Swapping side chains on a nanobody against a GYD domain protein

The target was a GYD domain-containing protein from an Anaerolineae bacterium.

Target sequence: MTRYFVQGTYTAEGVKRLIKDGGSGRQESASQLFAAAGGSLECLYFSSVGPSYYIIIDMPDKESAMAIAATGVVNGTITVDQVVELLTPVEMDEAIKKTPLYHSLEK

Starting nanobody, numbered sequentially along the chain: QVQLQESGGGLVQAGGSLRLSCTYSGQTSSILLLGWFRQAPGKERETVATIGTSIPLIQYADAVKGRFTISRDNAKDTVYLEMNSLKPEDTAVYYCASVNLNRGNTFHVNWGQGTQVTVSS

Here is the predicted structure of the unmutated complex.
């Protein structure tokens, strides 16, 4: 399981759907969708000043995370603007132990 | 990128069945999602069904649940839409599409040319 931060934007059609469902309704439906793909929605926030959304999700792999996003993209409701793989502080401690052996060779 | 070609459309009586096929080729290893979409005259294109390639994610529009089934045959690079209990309101041009993941975590959607389905009352 890997944690991802995703930031994106609702399209005009996406905003219409969001108004209809509500923010809490969107959270519930998104939680069910990520759970169906073998992951979970950790949190969902909306921008107070624009149509941006921000989520943290826990997914089996990056392809699974992107497959969920692809559904919204193809339905014309969202864009995906940024995807960042995250580490917890403990995971960062483990990554530090591996740094000279690992990171520069994976590019 | 990905090329998609639909087949299997036609004229059918209400209550009838059709199976649409879509073959895809090109950079197929980067496909995340395949789907069927439709556009009736004077309406916007709408999602009918989608299927994930790596994860067991299948979704249907409410209007087609229980009547339509999406499936894939990986050996033939083909996605199907089995349409049963067809209604006149299912009349549309049906499009196949793929969503591919590009470098930089961006999406690219590839569309087929479409196949006409006409359901007479």

All structures and effects on binding described here came from computer prediction, not from laboratory measurement.

The first variant was L32S, in the binder's CDR1 loop, where leucine rested against M66 and A67 on a target helix. The predicted effect was weaker binding. Serine only grazed target A67 and A70, and binder L57 lost touch with target I68. A small polar side chain was probably a poor cover for this greasy surface.

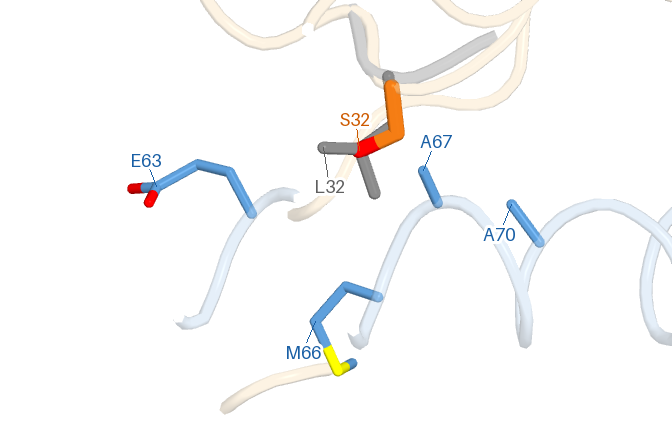
L32S beside target E63, M66, A67 and A70, with the old side chain in gray, the new one in orange and target residues in blue. In every panel, a dashed line is a polar contact in that particular model; the text follows the consensus of the predictions, so the two can differ.

Next came T50N/N105Y. T50, in CDR2, had just brushed target V74, while N105, in CDR3, hydrogen-bonded to target K62. The prediction showed no real change from the starting design, which remained the working design. N50 hydrogen-bonded to target N75, and Y105 traded its predecessor's bond for packing against K62, M66 and V83. Gains and losses may have cancelled.

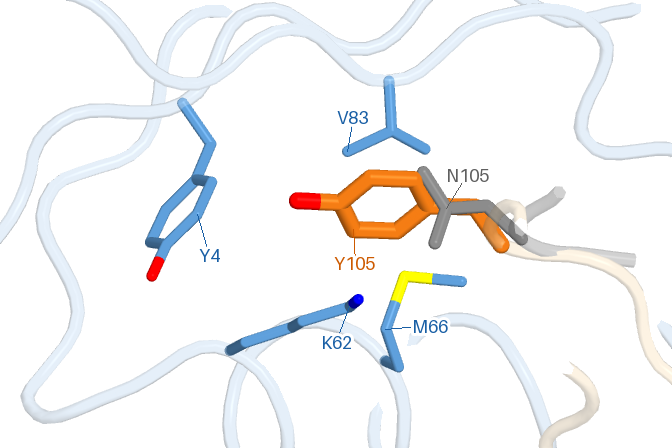
N105Y with target Y4, K62, M66 and V83.

L32I returned to the leucine lying on target M66 and A67. This swap seemed neutral for predicted binding and was not kept. Isoleucine held on to M66 alone, and binder V99 slipped off target V74. Set beside the serine result, this suggested that hydrophobic character mattered more here than exact shape.

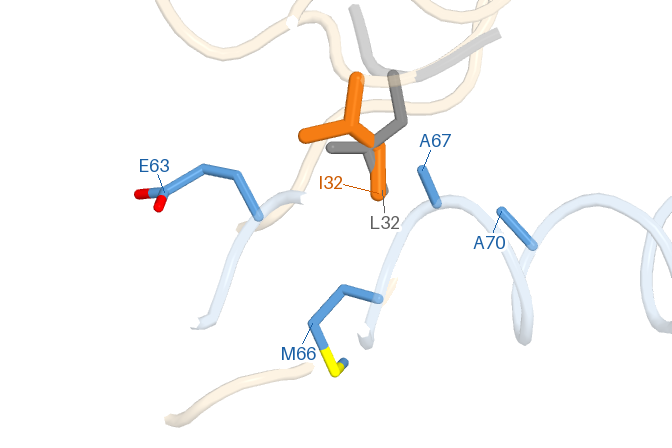
L32I with target E63, M66, A67 and A70.

L33Q changed the neighboring CDR1 leucine, which sat on target A70 and T71. The variant was predicted to bind worse than the working design. The glutamine could not be placed with confidence, so there were no new contacts to interpret. Burying an amide where a leucine had been may have been costly.

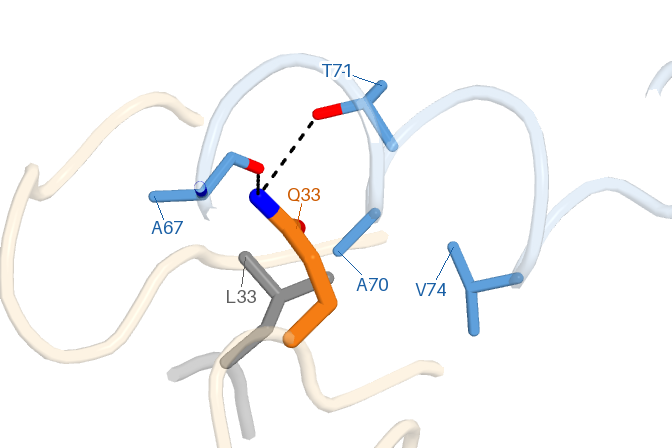
L33Q with target A67, A70, T71 and V74.

I55Q/L101V altered a CDR2 isoleucine touching target S64 and A67, and a CDR3 leucine touching target M66. With both in place, the modelled binder underperformed the working design. Q55 kept S64 but lost A67, while V101 still reached M66. Less hydrophobic cover on the helix was a plausible cause, though either swap could have been responsible.

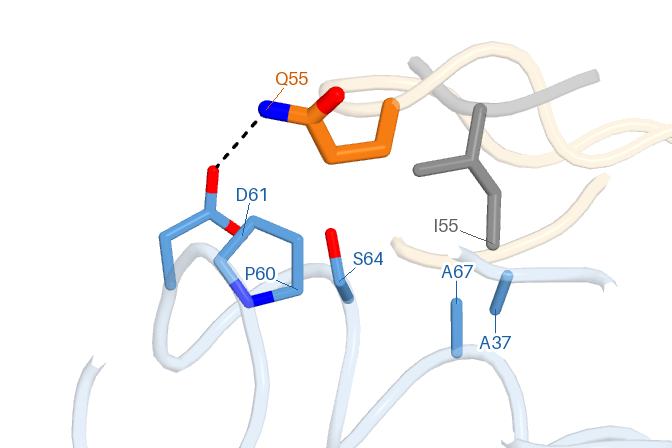
I55Q with target A37, P60, D61, S64 and A67.

S54K/I55V changed adjacent CDR2 residues: a serine that hardly reached target E63, and the isoleucine on S64 and A67. Predicted binding improved, and this became the working design. K54 lay against E63, and V55 added target A37 to the existing contacts, although binder L57 let go of target I68. Lysine's positive charge may have suited the glutamate, even without a salt bridge, and valine may have fitted more neatly. Neither was tested alone.

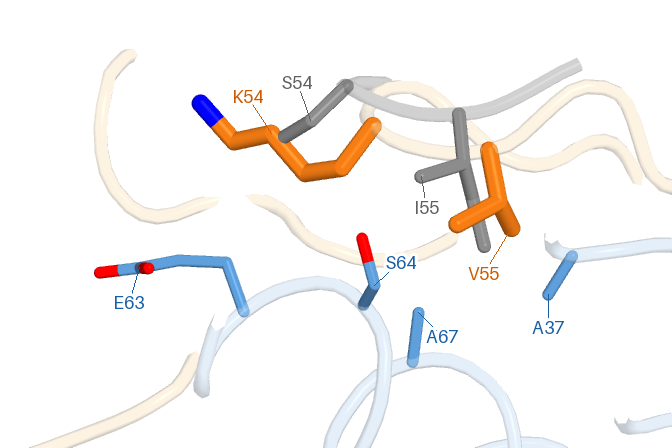
S54K/I55V with target A37, E63, S64 and A67.

L101P replaced the CDR3 leucine on target M66. Binding was predicted to be neither stronger nor weaker, so leucine stayed. Proline made no lasting contact with the target, which suggested that touching M66 from this position was dispensable, or that a stiffer loop made up for the loss.

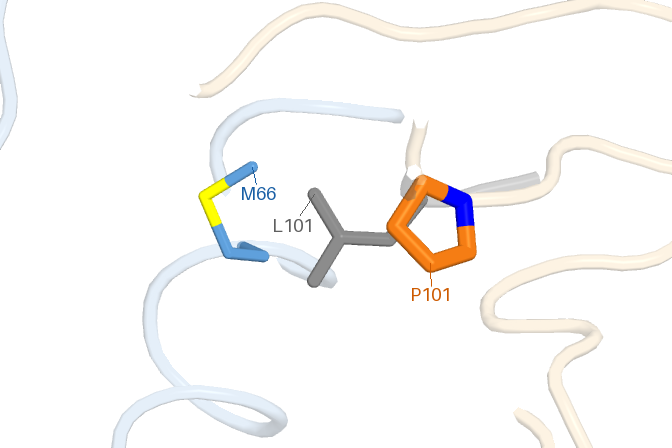
L101P with target M66.

L57I rearranged a CDR2 side chain that, in the working design, touched the target's L33. The computed result was an improvement, and the swap was carried forward. Isoleucine kept that contact and also reached target A36 and I68. The two amino acids are the same size, so the gain probably came from shape: branching nearer the backbone seemed to suit this hydrophobic patch between helical segments.

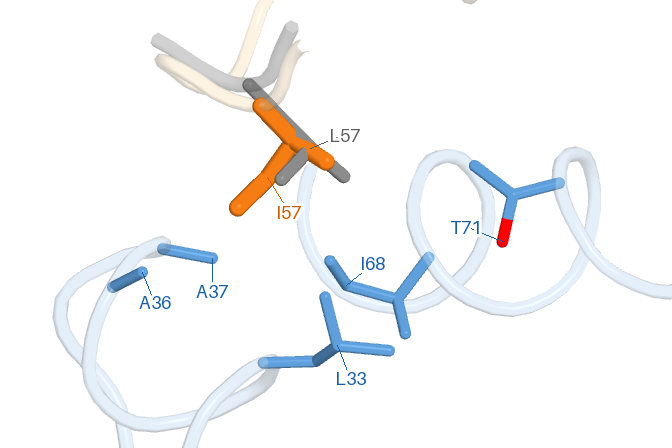
L57I with target L33, A36, A37, I68 and T71.

K54I/L101V swapped the lysine against target E63 and the leucine on target M66. In the prediction, the pair hurt binding badly. I54 still lay on E63, but V101 only skimmed M66, and binder L32 lost a contact it had picked up with E63. New packing by binder L33 and V99 did not compensate. Putting plain hydrocarbon beside the glutamate may have been costly, but the valine could have contributed too.

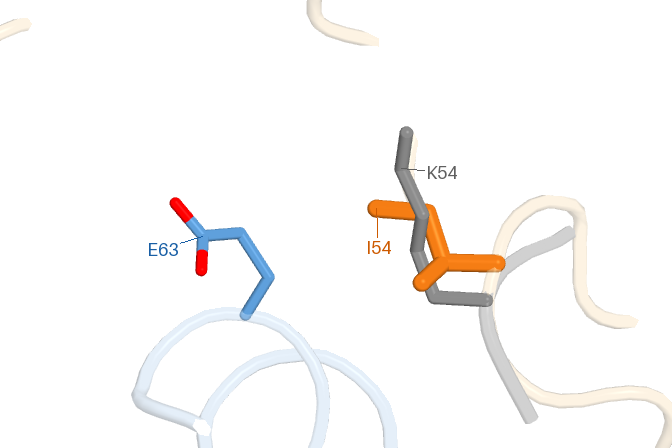
K54I with target E63.

L101I tested a single change to that same leucine on target M66. It was expected to bind worse than the working design. Isoleucine still touched M66, and binder V99 gained target A70, so the contacts did not explain the drop. Since proline had been tolerated, the loop may have disliked isoleucine's branching more than it needed the contact.

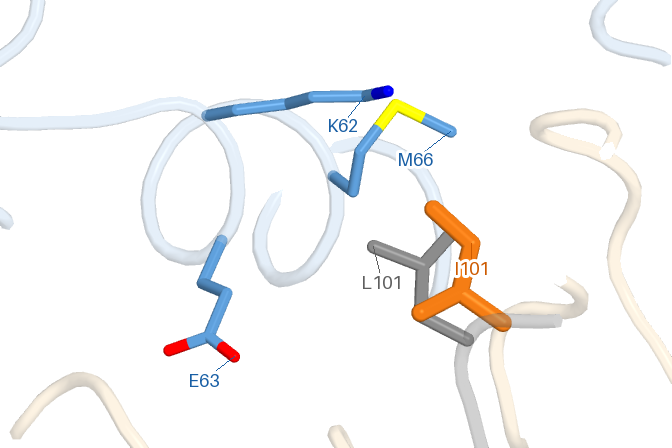
L101I with target K62, E63 and M66.

F107L/H108Y came further along CDR3. F107 spread across target M66, A69, A70, V73 and the strand residue V80, whereas H108 had no consistent partner. The modelled variant matched the working design and was set aside. L107 kept the helix contacts but lost V80, and Y108 stayed clear of the target. Binder V99 and V109 gained target A70 and V74, respectively, while I57 lost target I68. An aromatic ring was apparently not essential at 107.

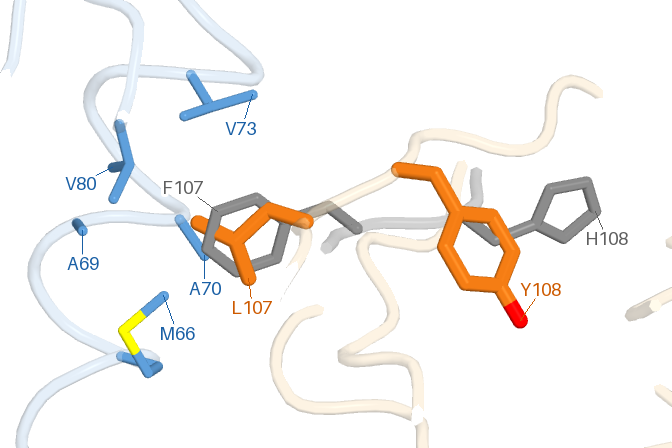
F107L/H108Y with target M66, A69, A70, V73 and V80.

N105L replaced the asparagine that hydrogen-bonded to target K62 and now also touched V83. Predicted binding fell. Leucine packed against both residues but could not form the bond. The lysine probably preferred a polar partner, with the earlier tyrosine perhaps getting by through its hydroxyl, broader packing or help from T50N.

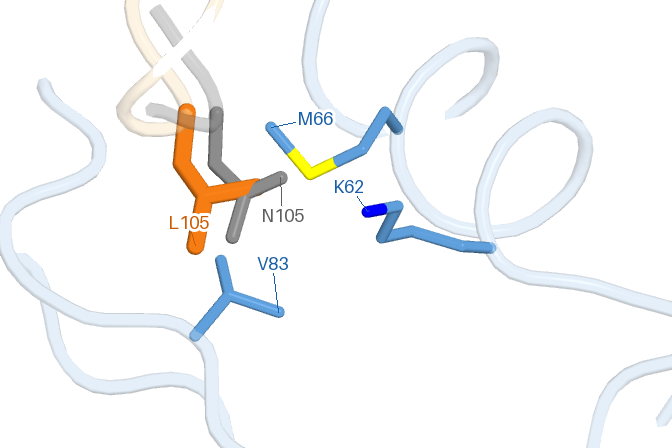
N105L with target K62, M66 and V83.

L32T/L101I changed two leucines that shared target M66, with L32 also touching E63 and A67. The predicted effect was much weaker binding. I101 retained M66, but T32 made only glancing contact with the helix, and a few added contacts elsewhere did not rescue the variant. The drop exceeded that of L101I alone, suggesting that threonine, like serine, was too small and polar for position 32.

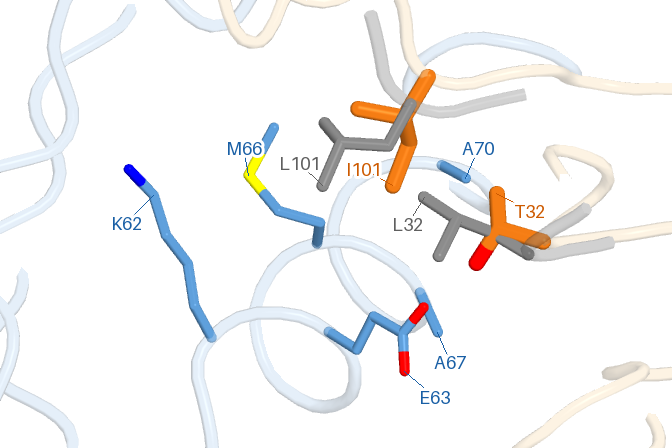
L32T/L101I with target K62, E63, M66, A67 and A70.

L33F/F107W enlarged the binder's leucine on target A70 and T71, and its phenylalanine on the patch running from M66 to V80. The prediction was a large step down from the working design. F33 shifted from A70 to A67. W107 hydrogen-bonded to the M66 backbone but lost V73, and binder I57 came off target I68. One or both of the bulkier side chains may have kept the binder from seating closely.

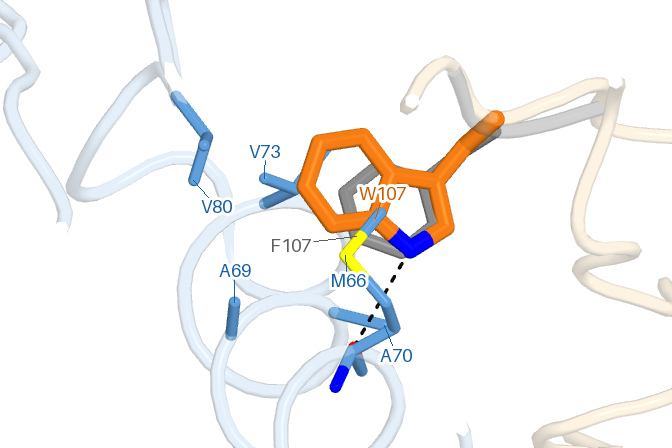
F107W with target M66, A69, A70, V73 and V80.

N105D/F107L revisited the asparagine bonded to target K62 and the phenylalanine spanning target M66, A69, A70, V73 and V80. The pair appeared to help predicted binding, and both swaps entered the working design. D105 formed a salt bridge with K62 and kept V83. L107 again gave up V80, while binder V99 and V109 gained target A70 and V74. Because F107L had been neutral alongside H108Y, the new charge pair was the likelier source of the gain, though N105D was never tried alone.

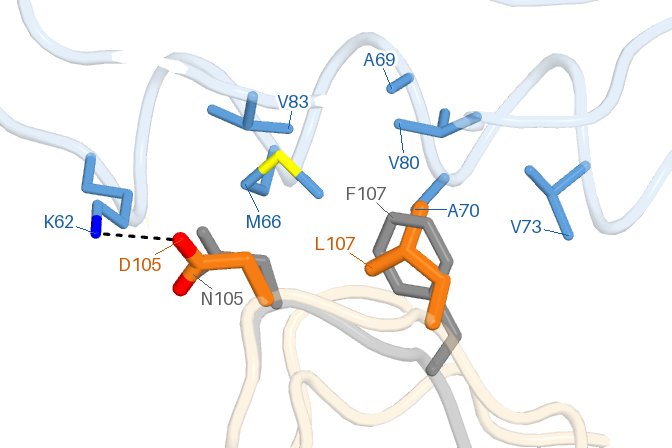
N105D/F107L with target K62, M66, A69, A70, V73, V80 and V83.

L32R/I57L changed the leucine on target E63, M66 and A67, and undid the isoleucine swap that had covered target L33, A36 and I68. This variant was predicted to bind far worse. R32 made a salt bridge with E63 but abandoned M66 and A67. L57 touched only target A67, and binder D105 packed less well. The salt bridge apparently could not pay for the hydrophobic contact lost at both positions.

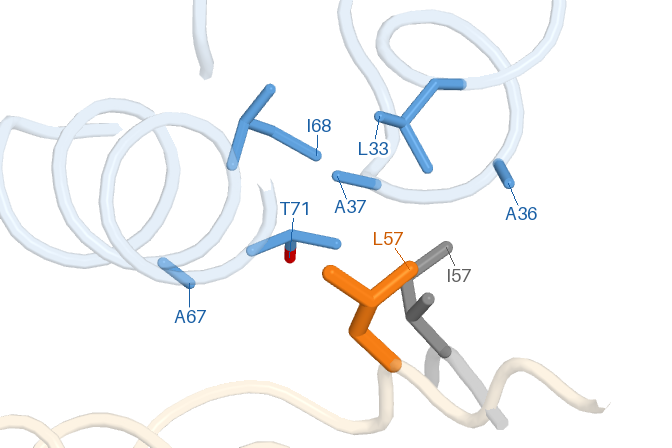
I57L with target L33, A36, A37, A67, I68 and T71.

K54Y/L107W put aromatics in place of the lysine on target E63 and the leucine on target M66, A69, A70 and V73. The modelled binder fell far short of the working design. Y54 stayed on E63, and W107 reached V80 and hydrogen-bonded to the M66 backbone. However, binder I57, V99 and D105 each lost some packing. Tryptophan had now appeared in two steep predicted declines, hinting at crowding, although it had a partner swap each time.

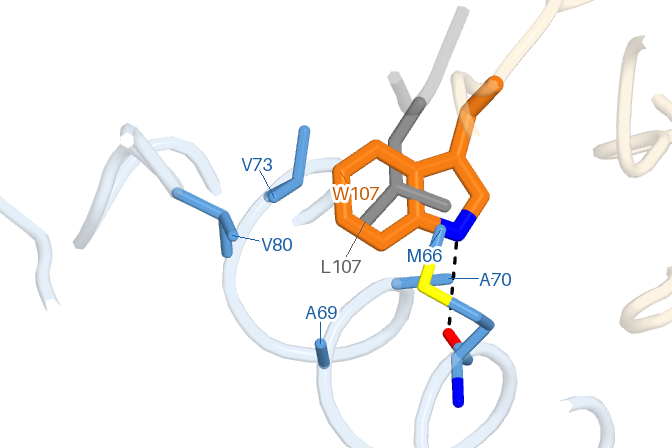
L107W with target M66, A69, A70, V73 and V80.

K54Y/V55L enlarged both the lysine on target E63 and the valine on target A37, S64 and A67. Computed binding was reduced. Y54 hydrogen-bonded to target D61 and lay along E63 and S64, while L55 exchanged A37 for I68. Binder I57 lost target L33 and A36, and binder L32 lost E63. The extra bulk may have displaced CDR2, and the missing positive charge may also have mattered.

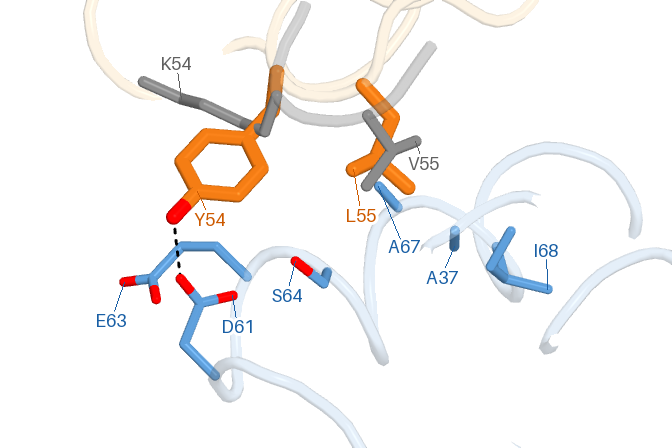
K54Y/V55L with target A37, D61, E63, S64, A67 and I68.

L32V shortened the leucine on target E63, M66 and A67. Predicted binding stayed about the same, and the swap was not kept. Valine touched only A67, while binder L101 picked up E63. Valine is close to threonine in size, so its tolerance suggested that polarity had been the greater problem at this position.

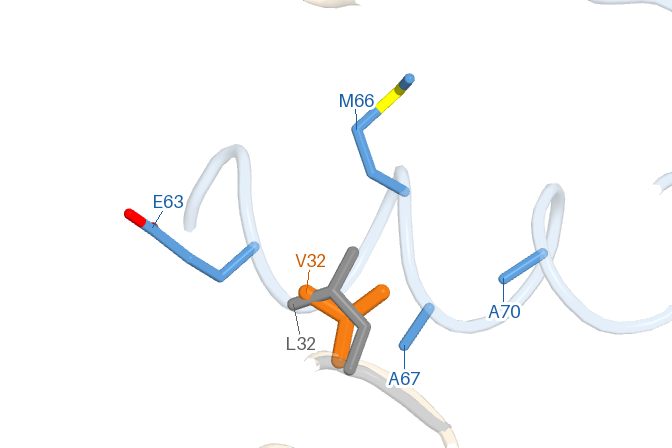
L32V with target E63, M66, A67 and A70.

The best design overall carried S54K/I55V/L57I/N105D/F107L. It was predicted to bind far better than the starting nanobody, with a confidently modelled interface.

Final sequence: QVQLQESGGGLVQAGGSLRLSCTYSGQTSSILLLGWFRQAPGKERETVATIGTKVPIIQYADAVKGRFTISRDNAKDTVYLEMNSLKPEDTAVYYCASVNLNRGDTLHVNWGQGTQVTVSS

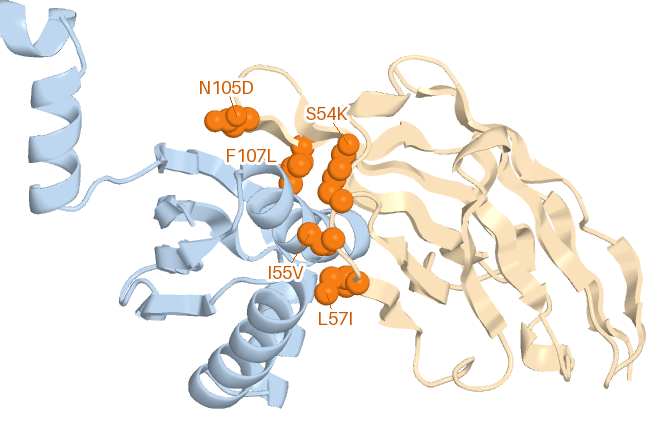
The final complex, with the target in pale blue, the binder in pale orange and the side chains that differ from the start as orange spheres.

Taken together, the predictions favored medium-sized hydrophobic side chains along the target's helical face from M66 to V74. Binder position 32 accepted leucine, isoleucine or valine, position 33 did best left as leucine, and leucine was enough at 107. In CDR2, isoleucine at 57 was the clearest single gain, covering target L33, A36 and I68, with a compact valine beside it at 55. Binder F37, V99 and V109 on target V74, and T47 hydrogen-bonded to target N75, completed the interface but were never varied.

Around that hydrophobic center, the favored designs matched the target's charges, with binder D105 opposite K62 and binder K54 beside E63, though both arrived with companion swaps. The predictions argued against polar side chains at binder positions 32 and 33, isoleucine at 101 and leucine at 105. Less certainly, since they were seen only in pairs, they also disfavored valine at 101, glutamine or leucine at 55, losing the lysine at 54, phenylalanine at 33 and tryptophan at 107. A new hydrogen bond or salt bridge tended not to help predicted binding when it came at the expense of close packing on the helices.